Student: The target is the 50S ribosomal protein L7Ae-like protein from Candidatus Cloacimonadota.

Target sequence: MDNEEKKSHIINLMQFARKAGKMVSGTDACLRDLRKNNLKLIIIAEDTSPKTVKRITDARNVLENFVPIIRWGTQKELSIALGLPVSGIFGIKDGQFAAKLLEYYSN

Starting nanobody: QVQLQESGGGLVQPGGSLRLSCAASGFTFSDTDMRWYRQAPGEEREFVAFISDDGSITNYADSVKGRFTISRDNGKNTLYLQMNSLKPEDTAVYFCVANLSDITLSWGQGTQVTVSS

Tutor: All structures and binding outcomes here are predicted rather than measured.

Student: Numbering each chain sequentially, what does the nanobody candidate p.Phe50Gln + p.Asn59Asp do?

Tutor: In CDR2, Phe50 rests against target Asn61 and Val62, and Asn59 hydrogen-bonds to Val62's backbone. Predicted affinity falls sharply, with no reliable binding mode. Lost hydrophobic cover or the added charge could be responsible.

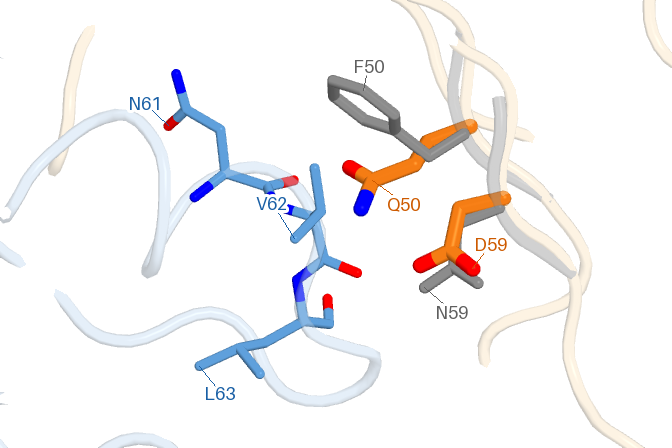
p.Phe50Gln + p.Asn59Asp overlaid on the earlier pose near target Asn61 and Val62, with old side chains gray, new ones orange and target residues blue. Each close-up shows one of several predicted models, with close polar atoms joined by dashes; a bond that most other predictions lack is treated as absent in the text.

Student: And p.Phe50Leu + p.Ile57Pro?

Tutor: Besides Phe50, this replaces CDR2's Ile57, which grazes target Val62. The pair is computed to be favorable and becomes the working design. Leu50 lies against Val62 and Pro57 grazes it, while binder Asp33 and Arg35 lose hydrogen bonds to target Asn61. Leucine may suit valine's nonpolar surface, but the contacts hardly explain the gain.

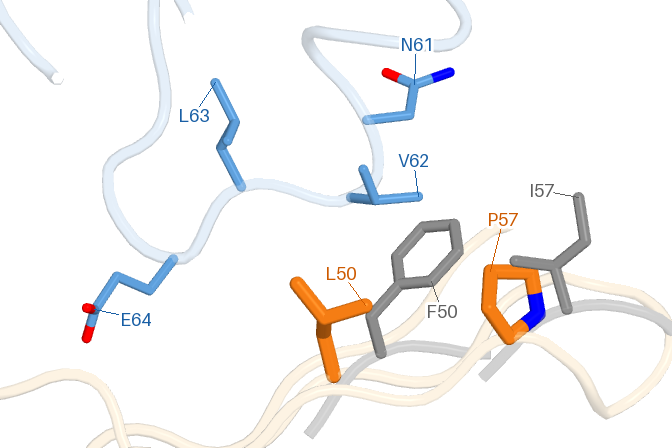
p.Phe50Leu + p.Ile57Pro beside target Asn61 and Val62.

Student: What about p.Asp102Leu + p.Leu105Pro in CDR3?

Tutor: Asp102 salt-bridges target Arg60, touches Ile69 and hydrogen-bonds to both through its backbone. Leu105 leans on target Phe66. The candidate is predicted to be strongly deleterious, with no dependable placement. Leucine cannot form the salt bridge, and proline may distort the loop.

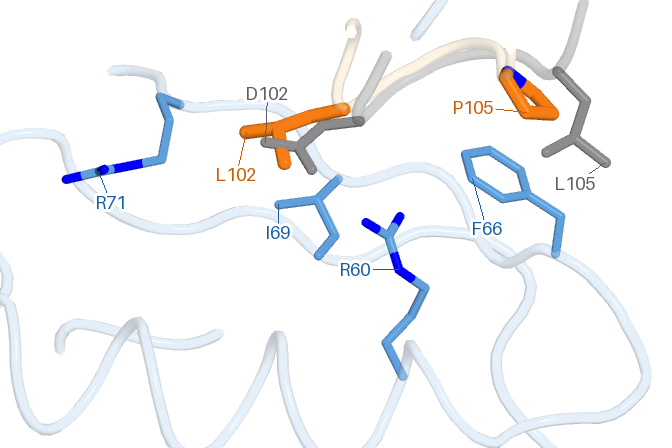
p.Asp102Leu + p.Leu105Pro with target Arg60, Phe66 and Ile69.

Student: How does p.Leu50Arg + p.Ile103Leu fare?

Tutor: Leu50 covers target Val62, and CDR3's Ile103 meets target Ile70 and Tyr105. Predicted affinity falls steeply, and the complex becomes uncertain. A charge probably suits Val62 poorly, though leucine's different branching may also matter.

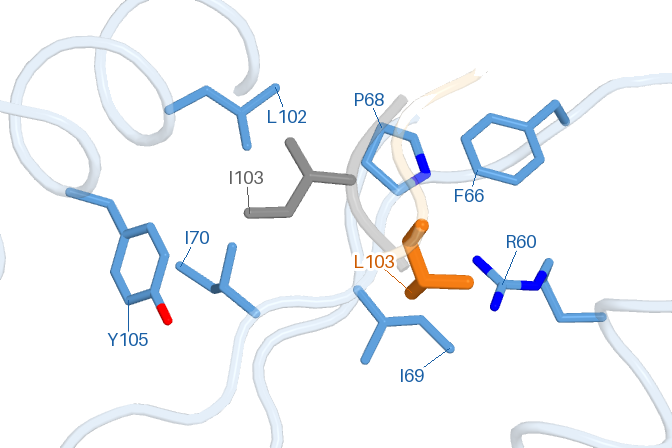
p.Ile103Leu overlaid on the earlier pose near target Ile70 and Tyr105.

Student: Next is p.Asp33Asn + p.Leu105Gln.

Tutor: CDR1's Asp33 now only brushes target Asn61, and Leu105 contacts target Phe66. Predicted affinity rises, so both mutations enter the working design. Both new residues keep those contacts. Binder Arg35 regains its bond to Asn61's backbone, Asn99 trades its Asn61 bond for Phe66 contact, and Ile103 shifts from target Ile70 to Pro68. Removing a charge may help, though neither mutation is isolated.

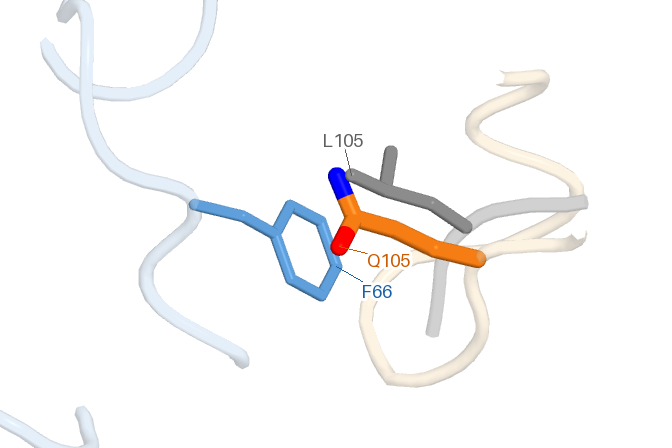
p.Leu105Gln next to target Phe66.

Student: And p.Ser52Asn + p.Gln105Leu?

Tutor: CDR2's Ser52 has no lasting target contact, while Gln105 touches target Phe66. This is computed to be unfavorable. Asn52 skims target Asn61 and Val62, Leu105 meets Phe66, and the preceding shifts at binder Arg35, Asn99 and Ile103 reverse. Either mutation could drive that rearrangement.

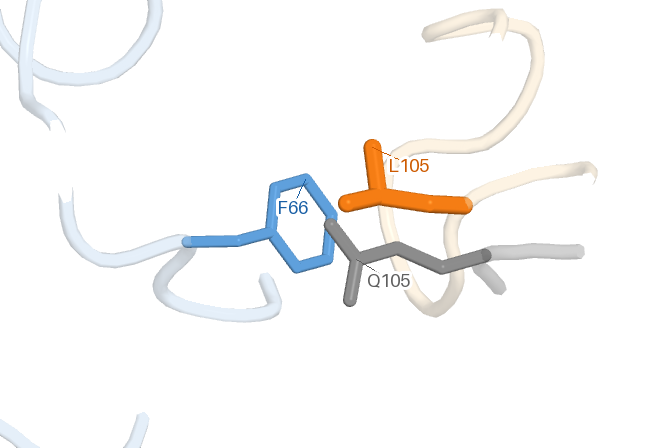
p.Gln105Leu next to target Phe66.

Student: What of p.Asn99Gln + p.Gln105Leu?

Tutor: Both CDR3 residues sit against target Phe66. The pair is predicted to be beneficial and joins the working design. Leu105 keeps that contact, and Gln99 both touches Phe66 and hydrogen-bonds to target Asn61, although binder Arg35 loses its Asn61 bond. Glutamine's extra length plausibly reaches both partners. Since Leu105 appears with opposite outcomes, its companion mutation seems to matter.

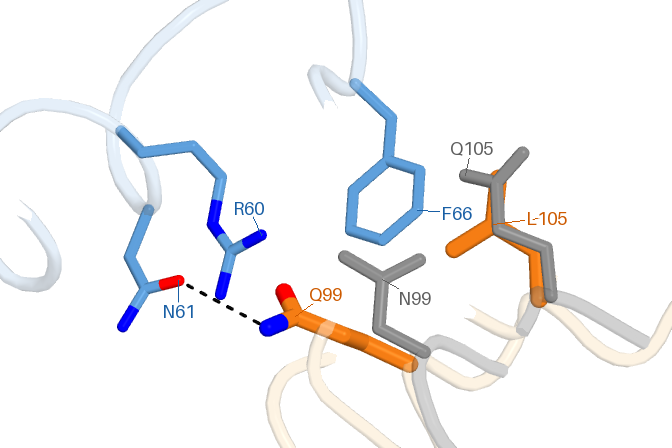
p.Asn99Gln + p.Gln105Leu with target Asn61 and Phe66.

Student: Then p.Asp102Thr + p.Leu105Tyr?

Tutor: Asp102 holds target Arg60 and Ile69, and Leu105 adjoins target Phe66. The change is computed to be highly unfavorable, leaving no trustworthy arrangement. Threonine lacks the charge, and tyrosine may be too bulky.

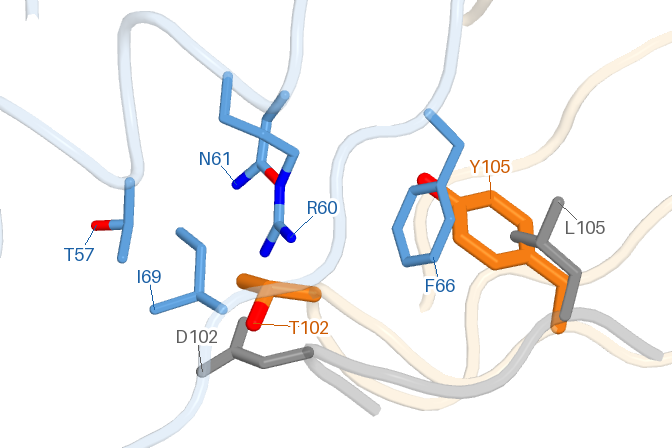
p.Asp102Thr + p.Leu105Tyr overlaid on the earlier pose near target Arg60, Phe66 and Ile69.

Student: How about p.Asn33Tyr + p.Asp102Met?

Tutor: Asn33 grazes target Asn61, and Asp102 pairs with target Arg60 beside Ile69. Predicted affinity falls. Tyr33 settles against Asn61, binder Arg35 reaches target Phe66, and Ile103 swaps target Pro68 for Ile70. Met102 keeps the backbone bonds and Ile69 contact but loses the salt bridge, a likely cost.

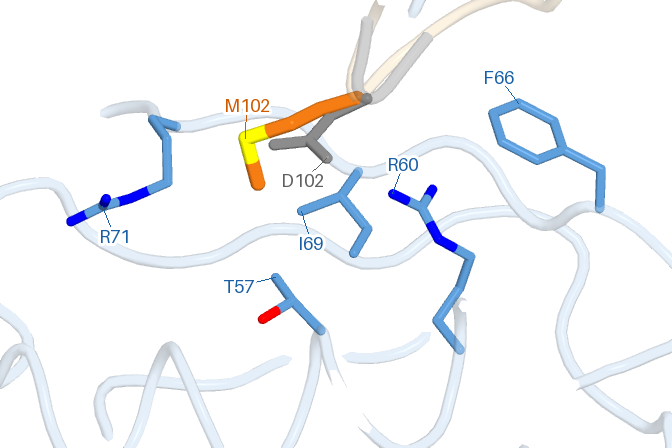
p.Asp102Met with target Arg60 and Ile69.

Student: And p.Asn33Asp + p.Asp102Asn?

Tutor: Again the affected contacts are with target Asn61, Arg60 and Ile69. The exchange is predicted to be severely deleterious, and no convincing complex emerges. Asn102 preserves shape without charge, which suggests Arg60 needs an acid, but Asp33 may contribute too.

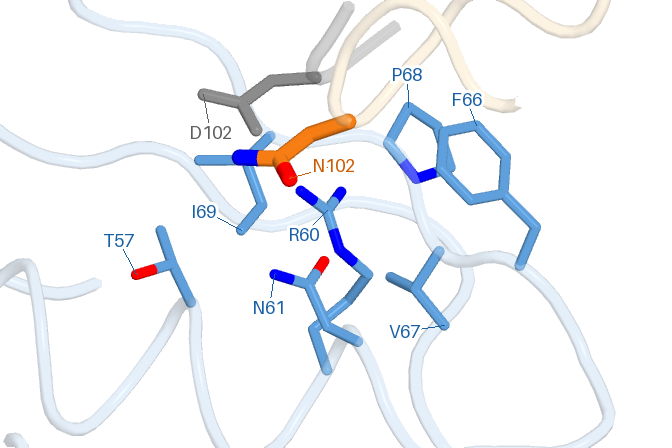
p.Asp102Asn overlaid on the earlier pose near target Arg60 and Ile69.

Student: What happens with p.Pro57Asn + p.Asp102Glu?

Tutor: Pro57 by now rests on target Val62, while Asp102 grips target Arg60 and Ile69. This is predicted to be neutral, so the working design stands. Asn57 only brushes Val62, but Glu102 retains the salt bridge and the other contacts. Charge seems more important here than length.

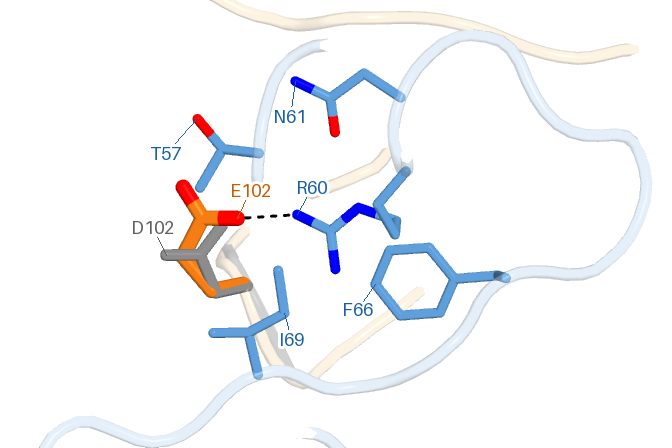
p.Asp102Glu with target Arg60 and Ile69.

Student: And p.Ile103Ala + p.Leu105Ser?

Tutor: Binder Ile103 nestles among the target's Pro68, Leu102 and Tyr105, and binder Leu105 meets target Phe66. Predicted affinity falls a long way, with no credible docking. The smaller side chains probably leave these hydrophobic surfaces uncovered.

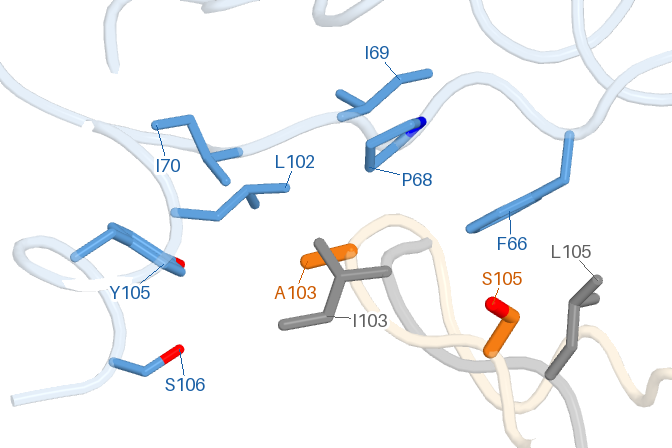
p.Ile103Ala + p.Leu105Ser with target Phe66, Pro68, Leu102 and Tyr105.

Student: What about p.Pro57Trp + p.Leu105Trp?

Tutor: The old residues touch target Val62 and Phe66, respectively. This is computed to be very unfavorable, and the nanobody's placement is doubtful. Either large ring could crowd the interface.

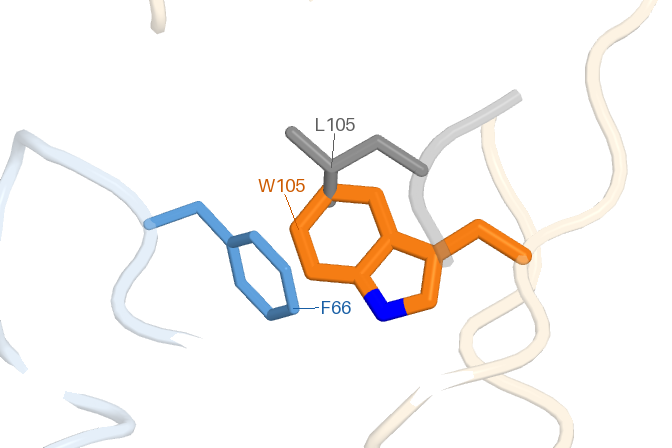
p.Leu105Trp beside target Phe66.

Student: Next, p.Asn33Asp + p.Leu105Met?

Tutor: Asn33 skims target Asn61, and Leu105 lies on target Phe66. Predicted affinity falls markedly. Asp33 and Met105 keep the same contacts, so these offer no explanation.

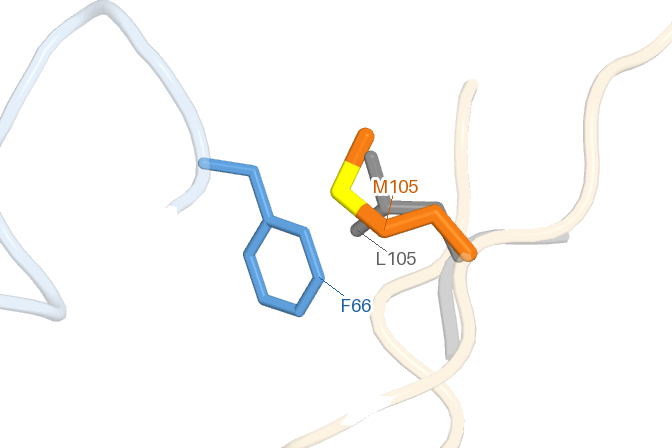
p.Leu105Met beside target Phe66.

Student: And p.Asn33Asp + p.Leu50Asp?

Tutor: Asn33 borders target Asn61, and Leu50 shields target Val62. The pair is predicted to be heavily deleterious, without a settled binding mode. Burying a carboxylate against valine is probably costly, and the two new acids might repel each other.

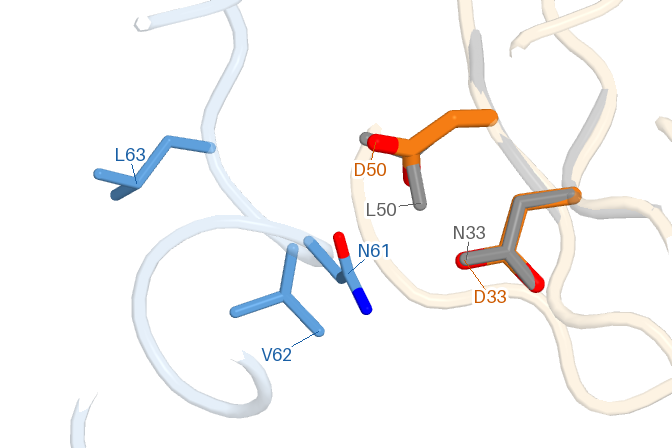
p.Asn33Asp + p.Leu50Asp overlaid on the earlier pose near target Asn61 and Val62.

Student: How does p.Leu50Phe + p.Gln99Pro do?

Tutor: Leu50 contacts target Val62, while Gln99 spans target Asn61 and Phe66. Predicted affinity falls drastically, and no reliable complex forms. The starting design accommodates Phe50, so suspicion leans toward proline, which cannot make glutamine's hydrogen bond and constrains the backbone.

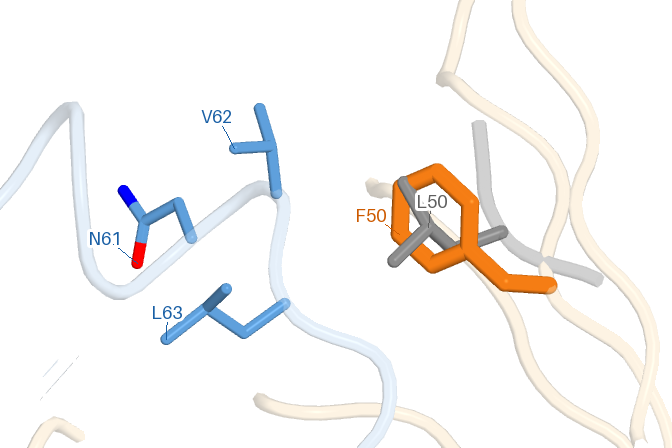
p.Leu50Phe near target Asn61 and Val62.

Student: What of p.Thr104Gln + p.Leu105Thr?

Tutor: In CDR3, Thr104 grazes target Phe66 and Leu105 presses against it. The result is computed to be strongly unfavorable. Both contacts persist, leaving the cause unclear, though threonine offers the ring less nonpolar surface than leucine.

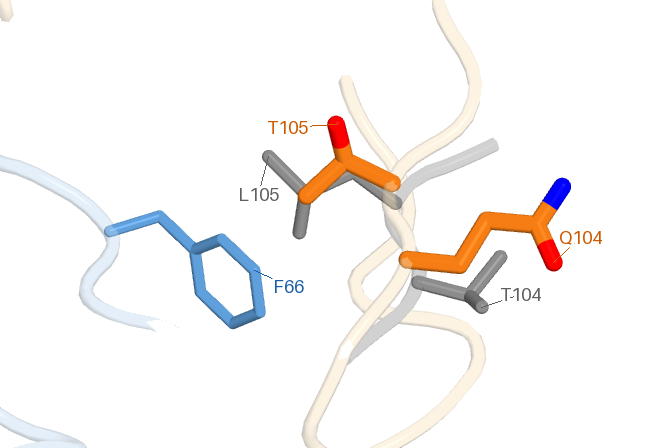
p.Thr104Gln + p.Leu105Thr beside target Phe66.

Student: And p.Arg35Thr + p.Leu105Tyr?

Tutor: CDR1's Arg35 hydrogen-bonds to the backbone of target Leu63 and Glu64, and Leu105 abuts target Phe66. This is predicted to be highly deleterious, with the binding mode unresolved. Threonine is probably too short for those bonds, and tyrosine's bulk may again interfere.

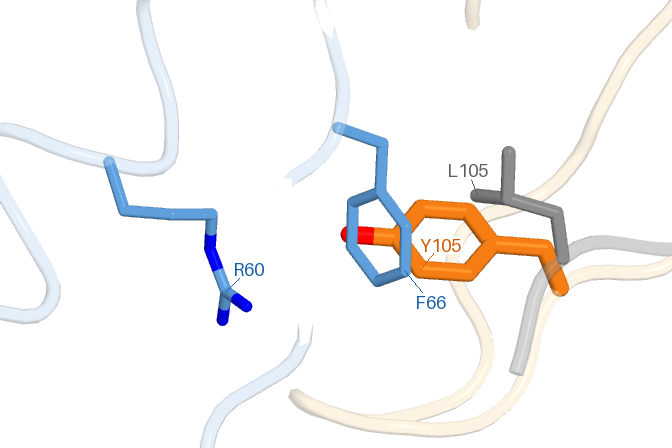
p.Leu105Tyr overlaid on the earlier pose near target Arg60 and Phe66.

Student: Which design comes out best overall?

Tutor: It is the working design carrying p.Asp33Asn + p.Phe50Leu + p.Ile57Pro + p.Asn99Gln. Its predicted affinity is far above the start's, and its interface is modelled with confidence.

Final sequence: QVQLQESGGGLVQPGGSLRLSCAASGFTFSDTNMRWYRQAPGEEREFVALISDDGSPTNYADSVKGRFTISRDNGKNTLYLQMNSLKPEDTAVYFCVAQLSDITLSWGQGTQVTVSS

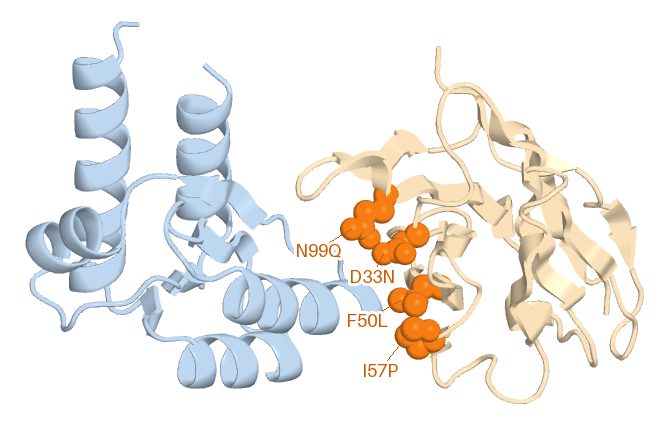
The whole final complex, with the target pale blue, the binder pale orange and side chains that differ from the start as orange spheres.

Student: So what does this target want from a binder?

Tutor: The predictions favor gripping the target's stretch from Arg60 to Ile69, where a helix runs through a loop into a strand. Binder position 102 suits aspartate or glutamate, pairing with target Arg60 while its backbone bonds to Ile69. Binder Gln99 links target Asn61 and Phe66. Moderately sized hydrophobic residues cover the nonpolar patches: binder Leu50 and Pro57 on target Val62, Leu105 on Phe66, and Ile103 among the target's Pro68, Leu102 and Tyr105. Glutamine also appears tolerated at binder position 105.

Binder Arg35, Asn59 and framework Tyr37 hydrogen-bond to the target backbone from Val62 to Glu64, with framework Phe47 against Glu64, and neutral asparagine seems preferable at binder position 33.

Because the mutations come in pairs, individual blame is inferred. Still, the predictions favor avoiding charge at binder position 50, loss of the acid at 102, shortening at 35 or 103, proline at 99, and aromatic, small or methionine replacements at 105.